Side-chain changes in a minibinder against an archaeal methyltransferase-like protein 5

The starting design is an 80-residue minibinder that lays a helix and a three-stranded sheet against methyltransferase-like protein 5 from Archaea. No experimental measurements are involved; all structures and binding effects are computational predictions.

Target sequence: MKKQQLEIALQKLAPLPKQSARLEQYATPAHVAADMLWEASTAGDIESKSVVDLGCGNGIFAIGAKMLGAKDALGVDLDPEAVRIANENAQALQLIVDFEEGDVTEVGGRFDTVLQNPPFGAQSKNADRAFIKKALELAPRAYSLHNDGTEEFVQQMVSSLGARAVAVKKYKFEIPYAFEFHRKPVETISVVLLRFER

Starting binder sequence: GIEEYLQKAKDFLLEFVSKELADKIINWLKEEFKNLSEEEFRKSLYIEIGPNSEGDPYVKVWVDGKVKLYDVKTGKEINQ

Predicted starting complex, target first:
């Protein structure tokens, strides 16, 4: 599968239409998700691996990982509507992906790779802390998106937990326009992709 | 009503795409509405405009579990 084919497939997933742009609860754009998955895949962290998607939303990372040949993929989200949509997305692609409603902090087990995009717009250090700690508990490799402004904090926290956070890529992307919301100026989000290595 | 709702969708599309593409999309949505209640249609409709990885604008239209993706510049449907 080519990266552009992955991007198109992820673009066709059902969204979470109840999210408001003003609440800054956007799903990861398909082009960012495809690029992140491609980085993880080329590093050998996807094919034939067990993968967990923490805060899975519509299932974009777990589904994409399965499309790239992950052995197993699990998505966890607190929102039951997200889990329902993620299941519908996997079924539409005839992929076997497990999705569970639950608190990310309660996820157990061991995986080869974590994929995550912790919520934007929250108290980012507190939200990031919970996701970082859980990722390091579950797997030796994690791919995590964070606001540019929190990169140093995340690197320091990962280091204090005995691992290393490597800046893999930076993204600057526009929030898509969606029907039924009042049109507003183009918003650009700056994020860093960090790879956690143990 | 539904006719007013579809006009709002058309007006949104016309801010970004050609009249020809907007008409094509709205005609498809009218056909999908024939198979749905108004409530089901409103809950299932999603329209999004944004750039792809190359910076080229796309339009994504979802209704009742069906998706169409178009290149805004060419008006052509994007398939794998």
């Amino acid at each position: 599968m080519k990266k552009q084919q992955l991007e198109i497939a992820l673009q066709k997933l059902a969204p979470l239409p109840k999210q408001s742009a003003r609440l800054e609860q956007y799903a990861t754009p398909a082009h960012v998700a495809a690029d992140m998955l491609w980085e993880a895949s080329t590093a050998g962290d996807i094919e034939s691996k067990s993968v967990v998607d923490l805060g899975c939303g519509n299932g974009i990372f777990a589904i994409g990982a399965k499309m790239l040949g992950a052995k197993d993929a699990l998505g966890v989200d607190l929102d039951p509507e997200a889990v329902r949509i993620a299941n519908e997305n996997a079924q539409a692609l005839q992929l076997i992906v497990d999705f569970e409603e639950g608190d990310v902090t309660e996820v157990g087990g061991r995986f080869d790779t974590v994929l995550q995009n912790p919520p934007f717009g929250a108290q980012s250090k507190n939200a990031d802390r919970a996701f970082i700690k859980k990722a390091l508990e579950l797997a030796p490799r994690a791919y995590s998106l964070h606001n540019d402004g929190t990169e140093e904090f995340v690197q320091q926290m990962v280091s204090s937990l005995g691992a290393r956070a490597v800046a893999v890529k930076k993204y600057k992307f526009e929030i898509p326009y969606a029907f039924e919301f009042h049109r507003k100026p183009v918003e650009t989000i700056s994020v860093v992709l960090l790879r956690f290595e143990r | 009503g539904i006719e007013e709702y579809l006009q709002k969708a058309k007006d949104f599309l016309l801010e970004f795409v050609s009249k020809e593409l907007a008409d094509k999309i709205i005609n498809w949505l009218k056909e999908e509405f024939k198979n749905l209640s108004e409530e089901e249609f409103r809950k299932s409709l999603y329209i999004e405009i944004g750039p792809n990885s190359e910076g080229d604008p796309y339009v994504k239209v979802w209704v009742d579990g069906k998706v169409k993706l178009y290149d805004v510049k060419t008006g052509k449907e994007i398939n794998q």

The binder's first strand pairs with a target loop through backbone hydrogen bonds, Ile47 with the target's Phe179 and Ile49 with its Tyr177. Binder residues Tyr5, Lys8, Ala9, Phe12, Leu45 and Ile47 surround the Phe179 ring, while Phe12 and Phe16 meet Tyr177. The sheet also covers a target helix and the loop after it, where the binder's Glu48, Tyr58 and Lys60 converge on Gln11, and its Ser53 hydrogen bonds to Glu7.

In round 1, the A9S/I49L variant's predicted affinity for the target decreases. Ala9, in the binder's first helix, rests against the target's Phe179, whereas the more polar serine only grazes it. Leu49 keeps the backbone bond to Tyr177, but the binder's Lys8 loses contact with Phe179, and its Phe12 with Ala178. The helix appears to sit less snugly, though either change could be responsible. Neither is kept.

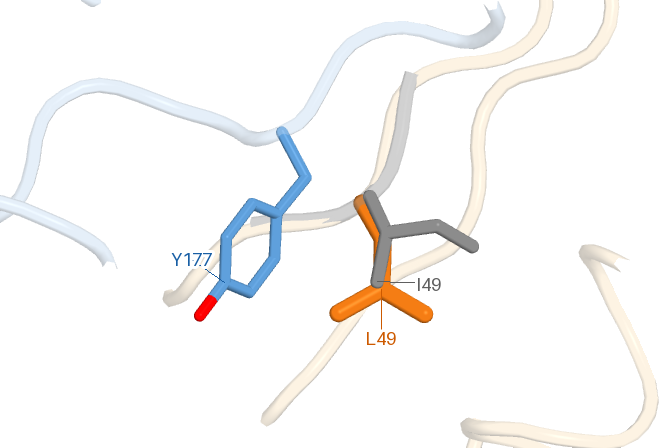
The I49L change beside the target's Tyr177, with the old side chain in gray, the new one in orange and target residues in blue. Only one of the repeated predictions is pictured each time, with dashes for its possible hydrogen bonds; some don't hold up in repeat predictions, and the text doesn't count them.

Upon P51K in round 2, the complex is predicted to form more readily. Proline, in the binder's first strand, only brushes the target's His31. Lysine reaches the target's Glu174 and forms a salt bridge, a plausible source of the gain, although removing proline's backbone constraint may also help. P51K enters the working design.

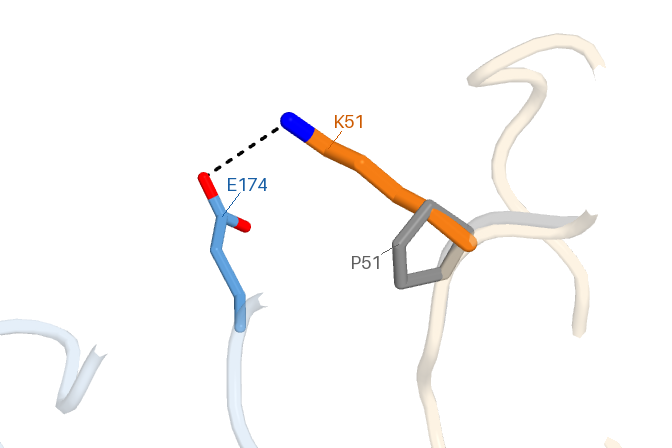
The P51K change with the target's Glu174.

In round 3, the K60R variant's computed affinity probably stays level with the working design. Lys60, in the binder's second strand, hydrogen bonds to the backbone of the target's Gln11 and Leu13. Arginine does the same and also lies against Gln11, so one long cationic donor seems to stand in for another. Lys60 stays.

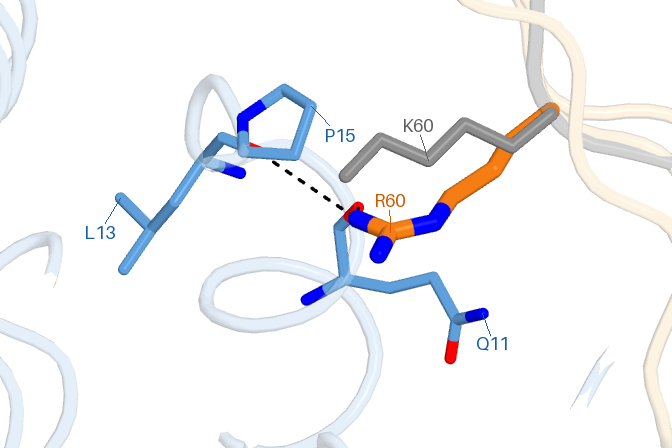
The K60R change with the target's Gln11, Leu13 and Pro15.

Round 4 introduces E15D, and predicted binding persists essentially unchanged. Glu15, in the binder's first helix, has only marginal contact with the target's Lys184, and the shorter aspartate has no stable contact with the target. The opposite charges evidently contribute little at this margin. The change is not adopted.

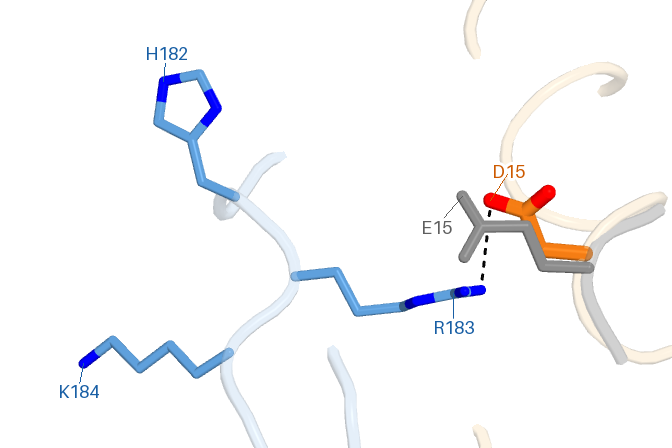
The E15D change near the target's His182, Arg183 and Lys184.

When introduced in round 5, A9G has no appreciable effect on modelled binding. Removing the methyl group leaves the binder's position 9 only lightly in contact with the target's Phe179, much as serine did. Loss of that contact alone is therefore unlikely to explain round 1, which leaves the serine hydroxyl, Leu49 or their combination as candidates. Ala9 is retained.

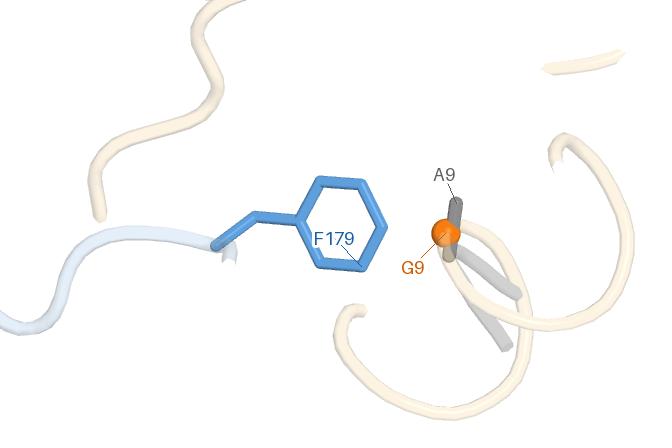
The A9G change beside the target's Phe179.

In round 6, the Y5F/N52D variant's predicted affinity is maintained. Phenylalanine meets the target's Phe179 as the binder's Tyr5 does, suggesting that the ring matters more than the hydroxyl. At position 52 in the first strand, aspartate resembles asparagine in shape and keeps its faint contact with the target's Glu7 and His31. Elsewhere, the binder's Lys60 gains a hydrogen bond to Gln11 and loses that to the Leu13 backbone, while Trp62 gains contact with the target's Lys12. Neither change is carried forward.

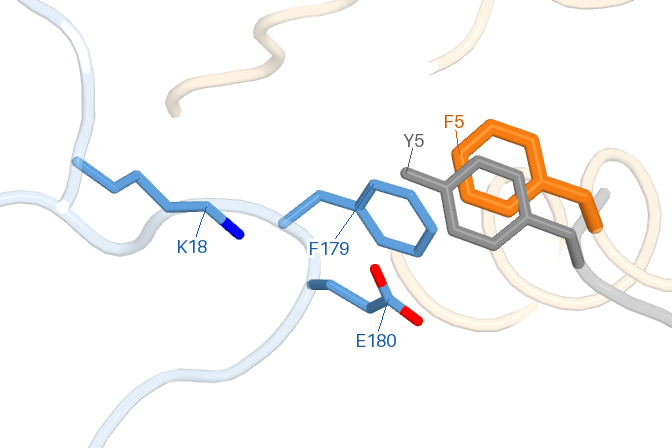
The Y5F change with the target's Lys18, Phe179 and Glu180.

Upon Y46N/E48Q in round 7, the complex is expected to form about as readily. Both positions lie in the binder's first strand. Asn46 still contacts the target's Pro15 despite its smaller size, while Gln48 replaces glutamate's packing against Pro176 with glancing contacts to Pro176 and Tyr177. The binder's Tyr5 also gains a hydrogen bond to the target's Lys18. These effects may be small or may offset one another, and the working design stays as it is.

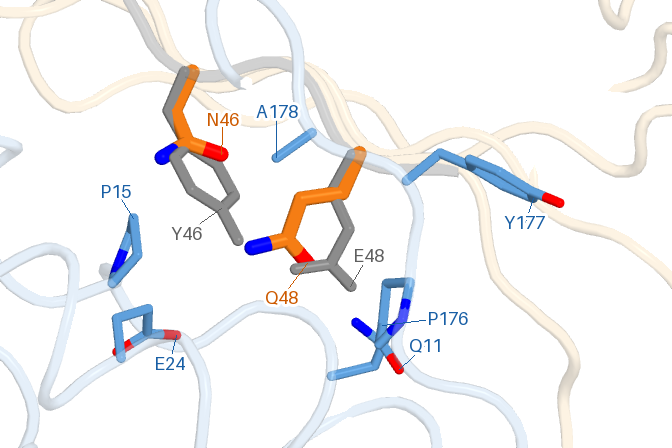
The Y46N/E48Q changes with the target's Gln11, Pro15, Glu24, Pro176, Tyr177 and Ala178.

In round 8, the N52T/L69F variant's computed affinity probably sinks below that of the working design. Thr52 remains loosely in touch with the target's Glu7 but not His31. Phe69, in the binder's third strand, covers the target's Gln11 and Lys12 as leucine does, so the larger side chain finds no new partner. The binder's Ser53 gains contact with His31, and its Lys60 engages Gln11 more closely while losing the bond to the Leu13 backbone. This round alone cannot assign the loss, and both changes are dropped.

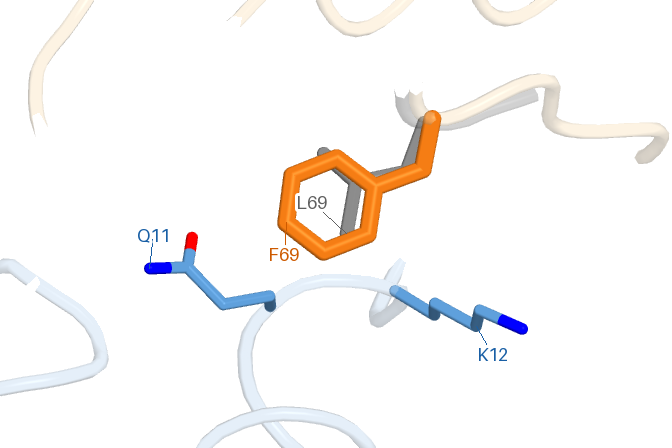
The L69F change with the target's Gln11 and Lys12.

Round 9 tests N52T alone, and predicted binding deteriorates. Threonine and asparagine both make only slight contact with the target's Glu7 and His31, so contacts do not explain the result. One possibility is that branching at the beta carbon suits the backbone just before the binder's Ser53 loop less well than the shape shared by asparagine and aspartate. N52T could thus account for round 8 without any harm from L69F. Asn52 stays.

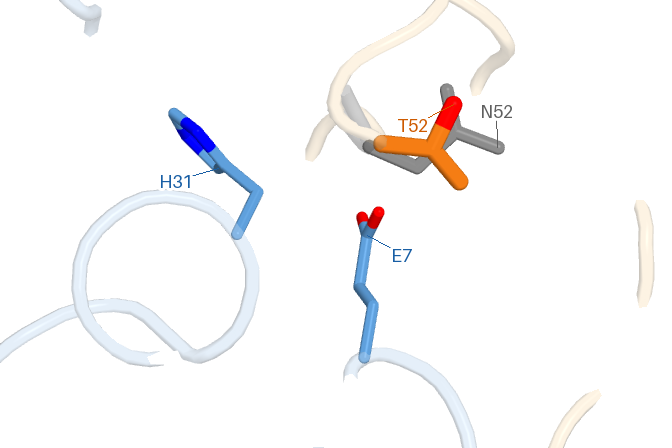
The N52T change with the target's Glu7 and His31.

When introduced in round 10, K8E leaves modelled binding much the same. Both side chains reach from the binder's first helix to the target's Phe179. Tolerance of the charge reversal suggests that this contact relies on their aliphatic stems. Lys8 is retained.

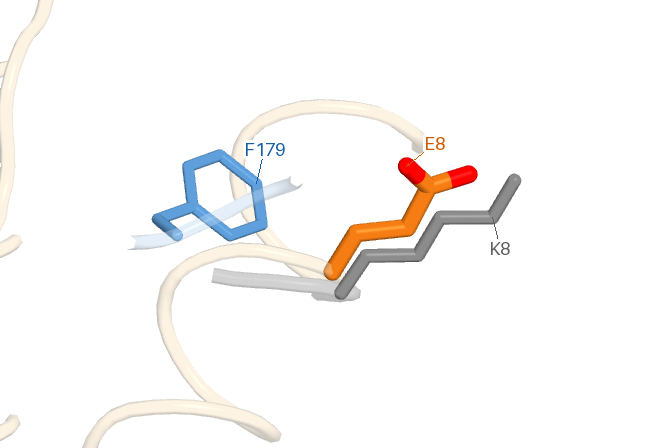
The K8E change beside the target's Phe179.

In round 11, the I49Y/K60T variant's predicted affinity increases greatly. Tyr49 preserves the backbone bond to the target's Tyr177 and adds side-chain packing against it. The short Thr60 gives up lysine's bonds to the backbone of Gln11 and Leu13 and hydrogen bonds to Gln11 instead. The binder's neighbouring Trp62 now contacts the target's Lys12 and hydrogen bonds to the backbone of Lys12 and Leu13. Shortening position 60 may let the tryptophan settle against this loop, but the two changes arrive together and neither is isolated. Both join P51K in the working design.

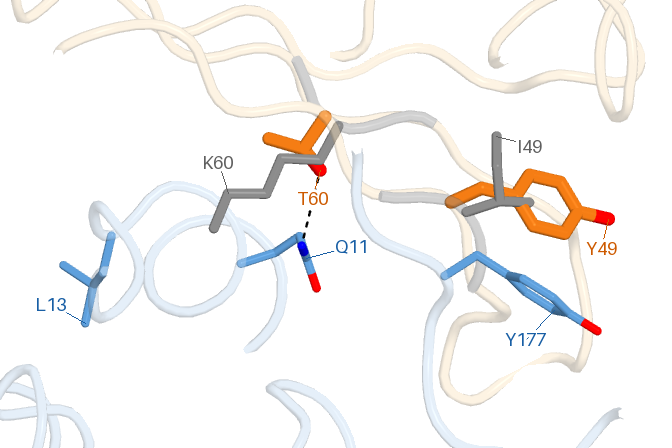
The I49Y/K60T changes with the target's Gln11, Leu13 and Tyr177.

Upon Q80M in round 12, the complex is predicted to form about as readily. The binder's C-terminal glutamine skims the target's Gln5 and Ile8, and methionine lies more fully against both. The added nonpolar contact brings no clear benefit, perhaps because a chain end is mobile and exposed. Gln80 stays.

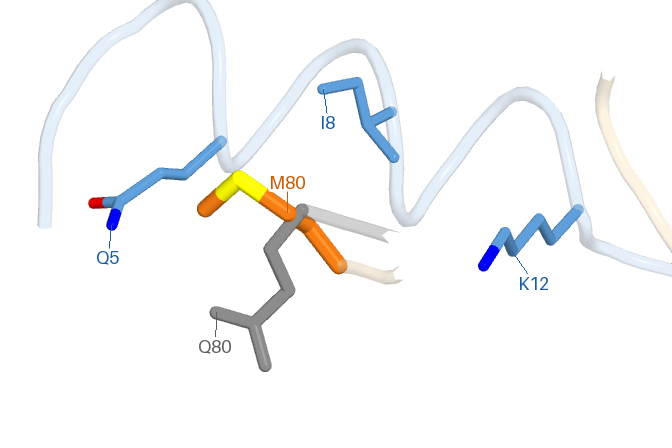
The Q80M change with the target's Gln5, Ile8 and Lys12.

In round 13, the L45Y/Y49E variant's computed affinity probably falls below that of the working design. Tyr45, in the binder loop before the first strand, contacts the target's Phe179 as leucine does, but the binder's Tyr5 loses its contact with that ring. Glu49 keeps the backbone bond to Tyr177 without the side-chain packing. Crowding around Phe179 and a charge beside the aromatic Tyr177 are both plausible costs. Neither change is kept.

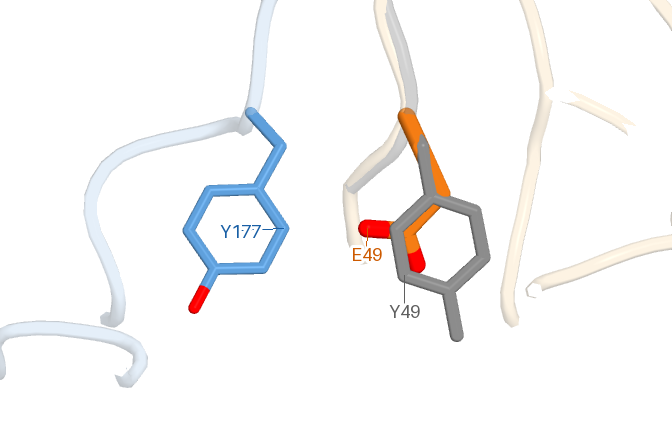
The Y49E change beside the target's Tyr177.

Round 14 introduces E15M/Y49I, and predicted binding holds about steady. The binder's Glu15 has no persistent target contact, whereas methionine reaches the target's His182. Restoring Ile49 removes the packing against Tyr177 and preserves the backbone bond. This suggests that K60T supplies much of the gain in round 11, although Met15 could be compensating for the lost ring. The working design keeps Glu15 and Tyr49.

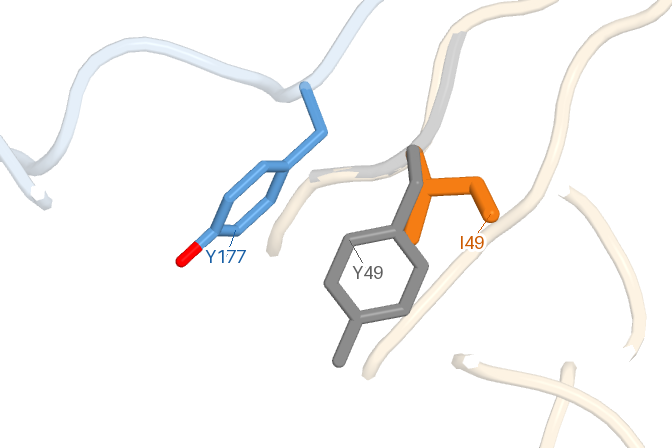
The Y49I change beside the target's Tyr177.

When introduced in round 15, Y5F/N52I impairs modelled binding. The binder's Phe5 preserves the contact with the target's Phe179, and Ile52 presses against Glu7, which asparagine only grazes. Because Y5F was tolerated alongside N52D, isoleucine is the likelier cause. It is beta-branched like threonine and also sets a nonpolar group against a carboxylate. Both changes are discarded.

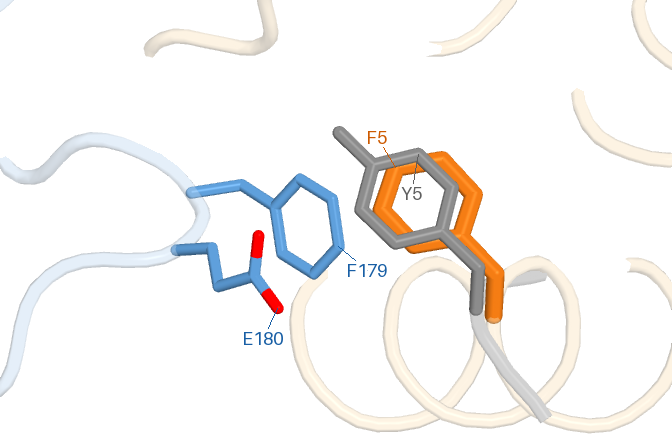
The Y5F change with the target's Phe179 and Glu180.

The best design overall is the one reached in round 11, carrying I49Y/P51K/K60T. It is predicted to bind far better than the starting design, with a confidently modelled interface.

Final binder sequence: GIEEYLQKAKDFLLEFVSKELADKIINWLKEEFKNLSEEEFRKSLYIEYGKNSEGDPYVTVWVDGKVKLYDVKTGKEINQ

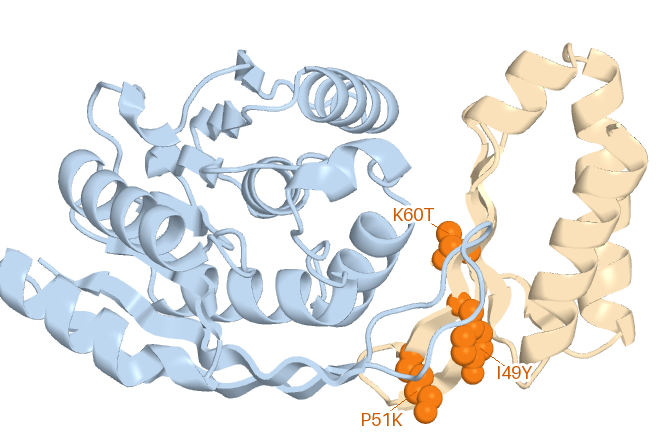
The final complex, with the target in pale blue, the binder in pale orange and side chains that differ from the start as orange spheres.

For this target, the predictions favor a binder that pairs backbone atoms with Tyr177 and Phe179 through positions 49 and 47, and encloses both rings with nonpolar surface from positions 5, 12, 16, 45 and 47. Tyrosine or isoleucine serves at binder position 49, while leucine and glutamate appear only in paired changes predicted to weaken binding. At the target's Gln11 to Pro15, the favored arrangement is a short polar Thr60 beside Trp62, with Glu48 and Tyr58 also hydrogen bonding to Gln11, and Ser53 to the nearby Glu7. Lysine is preferred over proline at binder position 51, although its salt bridge to the target's Glu174 is not among the final model's main contacts.

The predictions also favor asparagine or aspartate at binder position 52, and argue against the beta-branched threonine and isoleucine there. Extra bulk at position 45 warrants caution. The changes tried at binder positions 8, 15 and 80 make little predicted difference, so an added contact at the margins should not be assumed to help.